A nanobody against the Paenibacillus phage tail assembly chaperone

The surface covered by the nanobody was a mostly helical face of its target, the phage tail assembly chaperone (TAC) from Paenibacillus. It ran along a helix near the C-terminus, with a hydrophobic patch on one flank, an arginine at one end and acidic residues toward the other. All structures here were modeled, so every effect on binding should be read as a prediction and not a measurement.

Target sequence: MEIKLKVEGKDTTFTQGFISGLMFRRTLEIQKKFDGKIDETTLDAMVDYVVDLFDKQFNRDTFYRGVDARVLLPTITNCINEVVNGASDAVGTDPDAPNV

Starting nanobody: EVQLLESGGGLVQPGGSLRLSCAASGRTRRTNAMGWFRQAPGKGREFVATILVILGITYYGDSVKGRFTISRDNSKNTAYLQMNSLRAEDTAVYYCAAGGPNPPPQDEEEAYAYWGQGTQVTVSS

In silico complex, binder last:
């Protein structure tokens, strides 16, 4: 999976090819515990989750500075979606996709 | 590929309500957002609402906020737009849209890779 952050004015892409069992478990906990309200504490916890998901290749401050506010929440939820629902896509095949 | 099929459009009087449905099929697992845009005659396409699939976080255009509610049934891969207190200015073709894994801002058309054919909503006395 990938994330793009603006770092020192430049678009920088970070990649993660390994999702640990610990991160998968944390991902499920976020989905179960989310109560529909976003406040500073909840947001910081979600950002820390993303930081840990990418092996701390960036920190919380870098994430907040590097993401457009309009896509802050979509960026986080996309990471969650990639962990929960992207496993079949991460191995590079859909069962229905043609092989050449 | 994701296919989107809208339903629920029609003719309604001012102050009335309609519920639009958008059923998604195909490779829907990579879709992070589902939303609605509308296009009135002679105007550009306008953002209406979107819902983030995983946590159910919603966004609304200013012109519909407080009147429209977007929701999703995860078991059916279906998004709904409940439209209340309809006005003549809500008359438009309503398009369902679904976003890919790396979305631009959710109120922009570029955030969405997949589009339905649209359903007509007409609000007339």
């Amino acid at each position: 999976m990938e994330i793009k952050l603006k770092v020192e004015g430049k678009d920088t892409t970070f990649t993660q090819g390994f999702i640990s069992g610990l991160m998968f478990r944390r991902t499920l906990e976020i989905q179960k515990k989310f109560d529909g309200k976003i406040d500073e504490t909840t947001l910081d916890a979600m950002v820390d989750y993303v930081v840990d998901l990418f092996d701390k290749q960036f920190n919380r401050d870098t994430f907040y500075r590097g993401v457009d506010a309009r896509v802050l929440l979509p960026t986080i939820t996309n990471c969650i979606n990639e962990v929960v629902n992207g496993a079949s896509d991460a191995v590079g095949t859909d069962p229905d996709a043609p092989n050449v | 590929e994701v296919q989107l099929l809208e339903s629920g459009g029609g003719l309604v009087q001012p102050g009335g309500s309609l519920r639009l449905s958008c059923a998604a099929s195909g490779r829907t697992r990579r879709t992070n957002a589902m939303g609605w845009f509308r296009q009135a005659p002679g105007k550009g396409r306008e953002f209406v609402a979107t819902i983030l699939v995983i946590l159910g976080i919603t966004y609304y255009g200013d012109s519909v906020k407080g009147r429209f509610t977007i929701s999703r049934d995860n078991s059916k891969n279906t998004a709904y737009l409940q439209m209340n207190s309809l006005r003549a200015e809500d008359t438009a073709v309503y398009y369902c849209a679904a976003g890919g894994p790396n979305p631009p801002p959710q109120d922009e058309e570029e955030a969405y890779a997949y589009w339905g054919q649209g359903t007509q909503v007409t609000v007339s006395s």

Residues were numbered sequentially along each chain, without an antibody numbering scheme. Every change was made in the nanobody, and each step was built on and compared with the current lead, the best design up to that point.

The first step combined I54Y and P105W. In CDR2, I54 had rested against target Q31, I80 and N81, while P105 in CDR3 lay on target R70 and V71. Predicted affinity fell. Y54 reached target V84 and hydrogen-bonded to N81 but left Q31, and W105 kept only R70. One or both aromatic rings may have been too large to sit as the original side chains had.

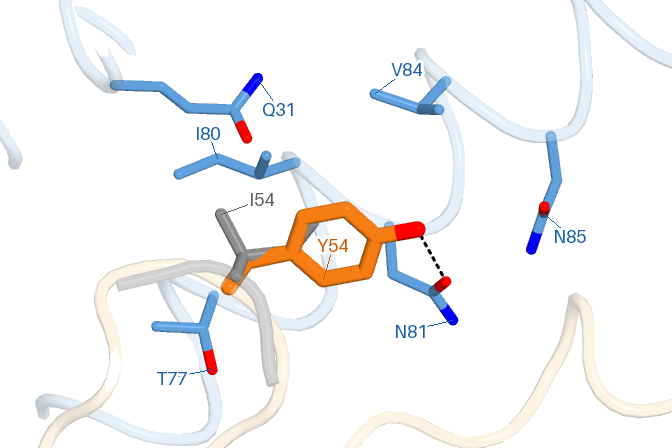
I54Y near target Q31, I80, N81 and V84, with the old side chain in gray, the new one in orange and target residues in blue. Dashes in these pictures mark polar contacts in a single prediction; the text goes by what most predictions agree on, which may be fewer bonds.

Next came R29K, L55I and I57W. R29 in CDR1 had touched target N85 and made a backbone hydrogen bond to N81. In CDR2, L55 had nestled among target Q31, F34, M46 and T77, with I57 alongside on F34 and L73. The variant was strongly disfavored by the calculation. It could not be placed reliably on the target, so its contacts were unknown. Reshaping both residues on the hydrophobic patch was a plausible cause.

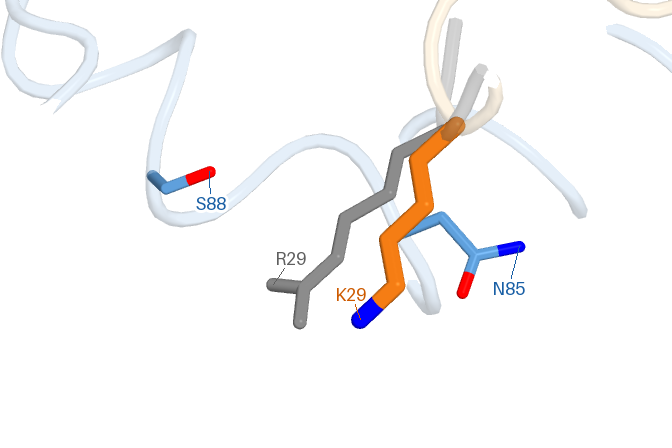
R29K beside target N85 and S88, with the variant overlaid on the earlier design's pose.

I57V and P105L altered the isoleucine on target F34 and L73 and the proline on target R70 and V71. Predicted affinity dropped sharply. The shorter V57 no longer reached F34. L105 retained the proline's partners, but the salt bridge from nanobody E108 to target R70 disappeared. Poorer coverage of the patch, a less rigid CDR3 or both could have been responsible.

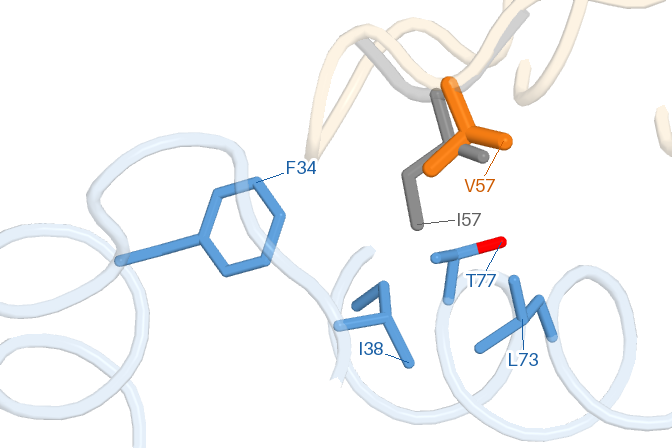
I57V with target F34, I38, L73 and T77.

The following step made N32L and P101Q. N32 in CDR1 had hydrogen-bonded to target T77 and the backbone of P74, and lay against T77 and N78. P101 in CDR3 had a backbone hydrogen bond to target N78. This was a poorer predicted binder. Q101 preserved that bond, whereas L32 only touched N78. Leucine's side chain cannot form hydrogen bonds, which made the missing amide the likelier explanation.

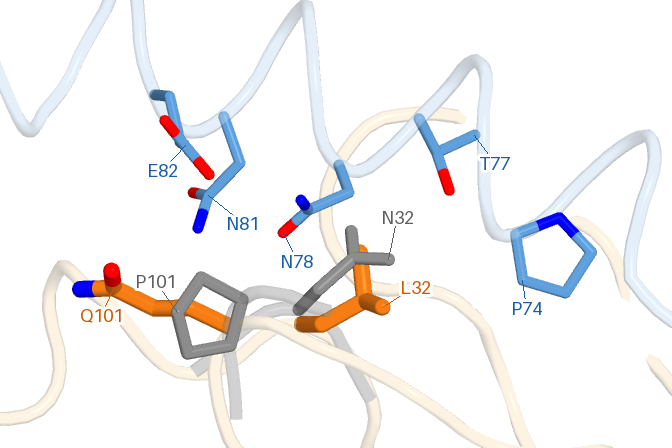
N32L and P101Q near target P74, T77 and N78.

L55Y, Y59D and P105F were then tried together. L55 had sat among target Q31, F34, M46 and T77, Y59 in CDR2 had grazed target L73 and P74, and P105 had covered target R70 and V71. Predicted affinity was much lower, and no trustworthy binding position emerged. A bulky tyrosine in the patch, a charge beside it or the missing proline could each have contributed.

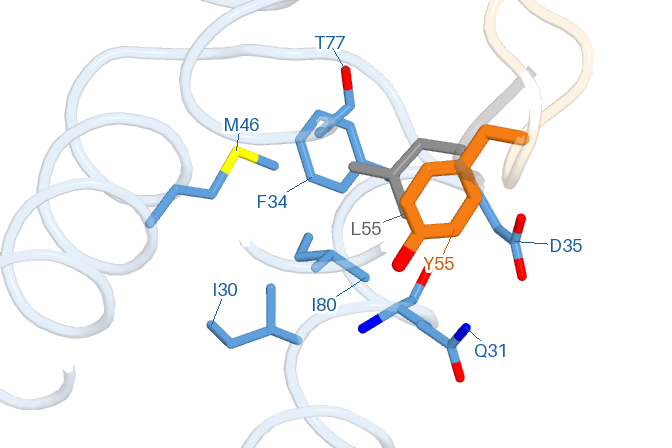
L55Y among target Q31, F34, M46 and T77.

R29L and P104F replaced the arginine contacting target N81 and N85 and a CDR3 proline that only brushed target V71. Predicted affinity was essentially unchanged, and the starting design remained the lead. L29 lay against target N85 and D94 without the bond to N81, and F104 stayed peripheral. Both positions appeared to have some latitude.

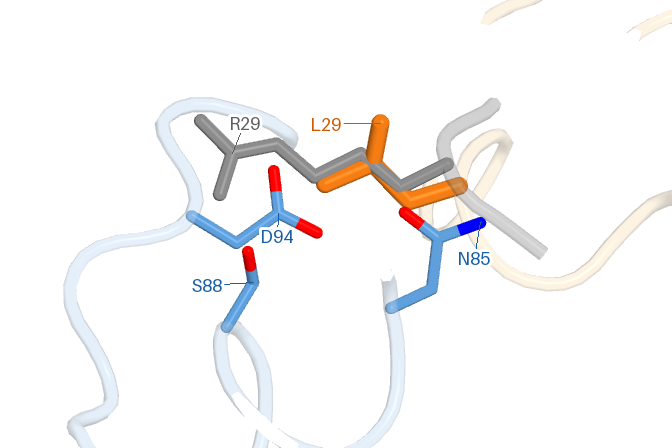
R29L with target N85, S88 and D94.

R30I and T31V changed neighbors in CDR1. R30 had formed salt bridges with target E82 and D89, while T31 had only skimmed target N81. The calculation disfavored the pair. V31 made a backbone hydrogen bond to N81, but I30 was left barely in contact and nanobody N32 no longer lay against target T77. Uncompensated loss of the charge pairs may have mattered, as may the valine.

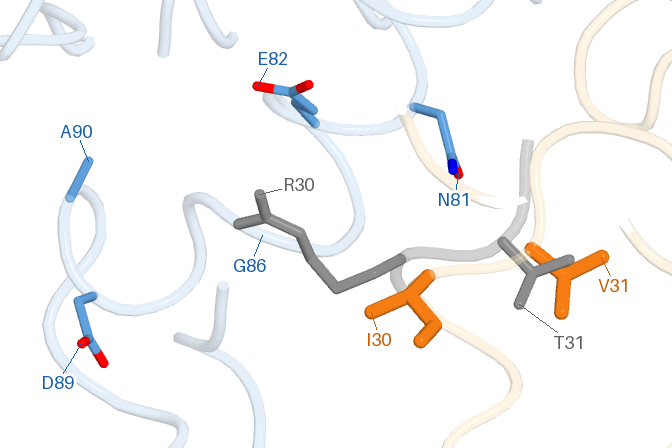
R30I and T31V near target N81, E82 and D89.

R30S removed the same partner of target E82 and D89, this time with P103L at a CDR3 proline lightly touching target V71 and P74. Predicted affinity held about level, so neither change was kept. S30 and L103 made little contact, but nanobody R29 picked up a salt bridge to D89. The adjacent arginine seemed able to stand in for R30.

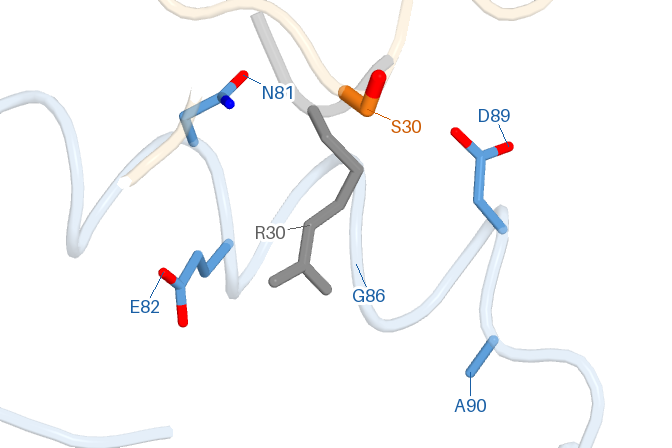
R30S near target N81, E82 and D89.

Another step joined R27N, N102Q and P105W. R27 in CDR1 had been salt-bridged to target D89, N102 in CDR3 had grazed target E2 and N78, and P105 had rested on target R70 and V71. Predicted affinity declined. N27 and Q102 had no lasting contacts. W105 spread over target D68, R70 and V71, but nanobody E108 lost its bridge to R70 and N32 its packing against T77. The tryptophan's wider reach apparently did not offset what was lost.

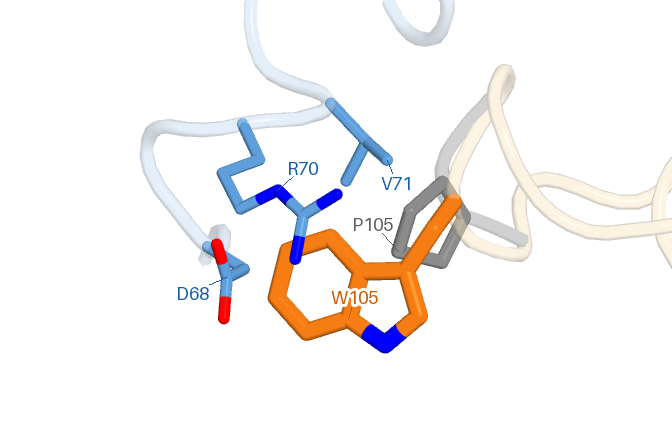
P105W with target D68, R70 and V71.

I54V shortened the side chain on target Q31, I80 and N81, and E109P replaced a CDR3 glutamate with no stable target contact. The result was a better predicted binder and became the current lead. V54 lay against target T77, I80 and N81, and nanobody L55 gained I80. The smaller valine may have seated CDR2 more closely on the helix. P109 stayed off the target but might have stiffened the loop, so the credit could not be divided.

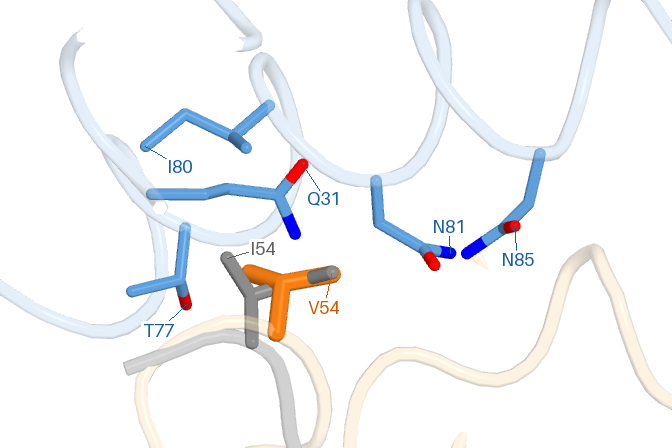
I54V with target Q31, T77, I80 and N81.

On that lead, P103V and P104G replaced consecutive prolines, the first now resting on target P74 and the second just reaching target V71. Predicted affinity rose, and both changes were carried forward. V103 covered target V71, P74 and N78, while G104 remained marginal. Nanobody N32 gained a hydrogen bond to N78, although R29 lost its bond to N81. A flexible glycine may have let the compact valine settle onto the helix.

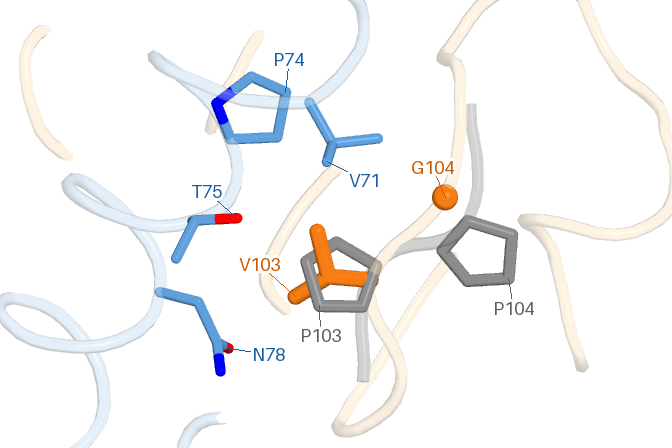
P103V and P104G near target V71, P74, T75 and N78.

T31I and P105Y followed. T31 by now had a backbone hydrogen bond to target N81, and P105 still lay on target R70 and V71. Predicted affinity was lower. I31 kept the bond, and Y105 added a hydrogen bond to target D68. However, nanobody N32 exchanged its bond to target N78 for one to T77, and the E108 bridge to target R70 was gone. Every variant lacking P105 had fared worse, suggesting that its ring shaped the loop, though it was never changed alone.

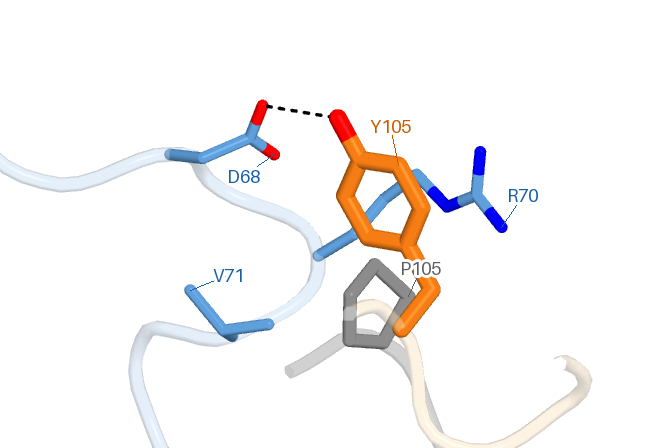
P105Y with target D68, R70 and V71.

R30H and E108M changed two salt-bridging residues, paired with target E82 and R70 respectively. The calculation showed no clear preference, and the lead stayed as it was. H30 hydrogen-bonded to E82, M108 had no steady contact, and nanobody R29 regained its bond to target N81. Neither bridge seemed essential, which weakened the case that losing the E108 bridge explained the earlier declines.

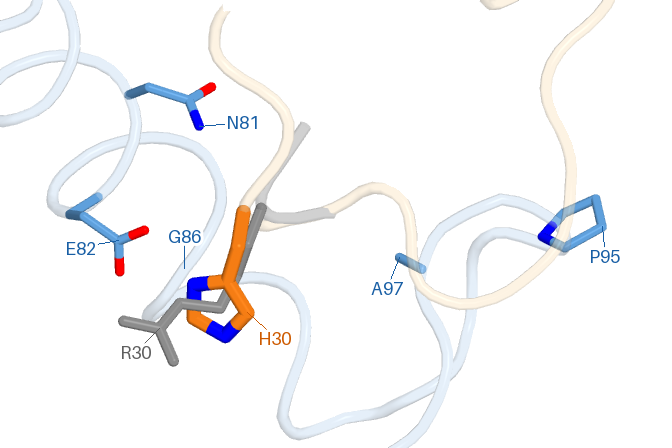
R30H near target N81, E82 and P95.

L55F, P101Y and V103I were made together. L55 had contacted target Q31, F34, M46, T77 and I80, P101 had held its backbone bond to N78, and V103 had covered V71, P74 and N78. Predicted affinity went down. F55 and I103 kept the same partners, but Y101 lost contact and nanobody I57 came away from target F34. The phenyl ring may have crowded its neighbor, and the lost bond to N78 may have added to the cost.

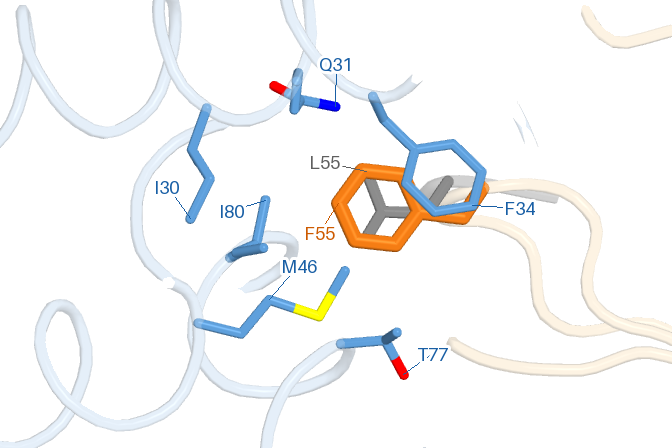
L55F among target Q31, F34, M46, T77 and I80.

L52D and G104H replaced a CDR2 leucine lying on target P74 and T77 and the glycine at the edge of target V71. This was a far poorer predicted binder. D52 touched only T77, and H104 remained peripheral. Nanobody V54 gained a backbone bond to target Q31, but T31 lost its bond to target N81, and both N32's packing and P101's bond at target N78 were lost. Placing a carboxylate against a largely nonpolar surface probably unsettled the center of the interface, although the loss of glycine could also have counted.

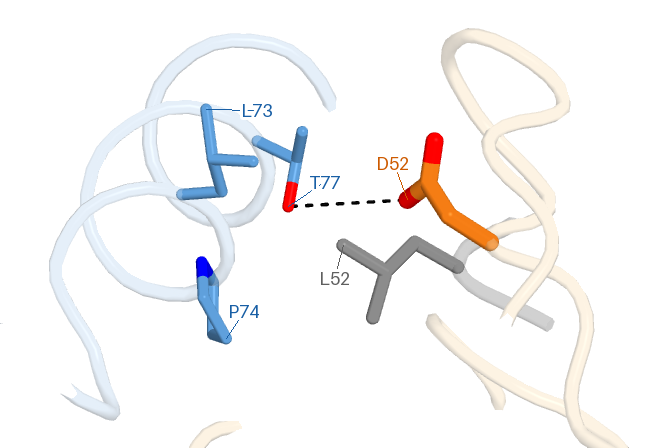
L52D with target L73, P74 and T77.

L55F was tried again, now with Y59I and N102S. L55 had filled the space by target Q31, F34, M46, T77 and I80, Y59 had brushed target L73 and P74, and N102 had no regular contact. The combination was disfavored by the calculation. F55 kept the leucine's partners, and I59 and S102 were off the target. Nanobody L52 traded target T77 for L73, and I57 again lost target F34. That recurrence supported the idea that phenylalanine crowded the patch.

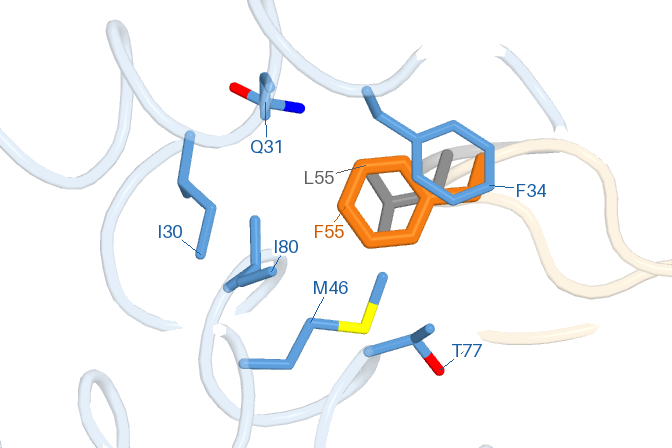
L55F with target I30, Q31, F34, M46, T77 and I80.

A33S in CDR1, V53L in CDR2 and Q106P in CDR3 made up the next step. A33 had no persistent target contact, V53 had barely met target N81, and Q106 had leaned on target P74. Predicted affinity was higher, and all three changes were kept. P106 stayed on P74, while S33 and L53 made no steady contact. Nanobody L52 gained target L73, and V103 lost V71. These small shifts did not explain the gain, which may have come from better-supported loops.

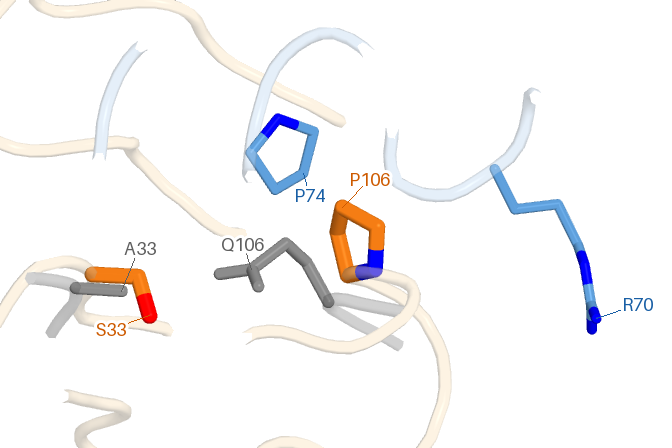
Q106P and A33S, with target R70 and P74.

That design was the best overall, with a confidently modeled interface and a much higher predicted affinity than the start. It carried A33S, V53L, I54V, P103V, P104G, Q106P and E109P.

Final nanobody: EVQLLESGGGLVQPGGSLRLSCAASGRTRRTNSMGWFRQAPGKGREFVATILLVLGITYYGDSVKGRFTISRDNSKNTAYLQMNSLRAEDTAVYYCAAGGPNVGPPDEPEAYAYWGQGTQVTVSS

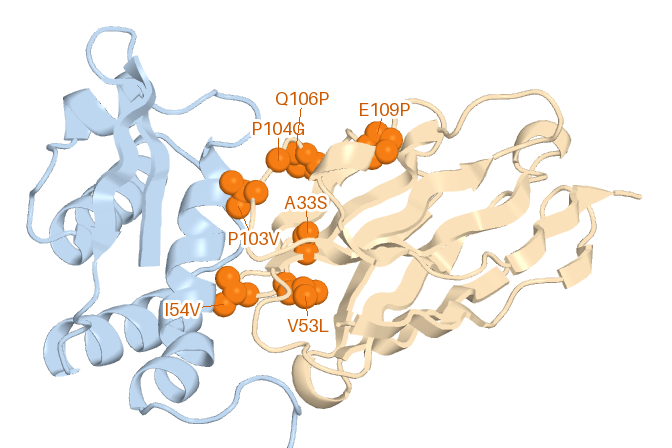
The final complex, with the target in pale blue, the nanobody in pale orange and side chains that differ from the start as orange spheres.

The predictions favored moderately sized aliphatic side chains in CDR2: L52 on target L73, P74 and T77, V54 against I80 and N81, and L55 and I57 around F34. Along the target's polar helix face, they favored the amide of nanobody N32 near T77 and N78, with backbone hydrogen bonds from nanobody T31 to N81 and P101 to N78. In CDR3 the preferred residues were compact, with V103 and P106 on target P74, G104 between them and P105 on target R70 and V71. CDR1 arginines complemented target E82 and D89, but R29, R30 and the E108 bridge each appeared replaceable.

Because changes always came in groups, the warnings were inferences. The calculations argued against aromatics at nanobody positions 54, 55 and 57, shortening I57, an acid at 52, a hydrophobic residue at 31 or 32, and replacing P105. A larger side chain that touched more of the target was not enough to raise predicted affinity.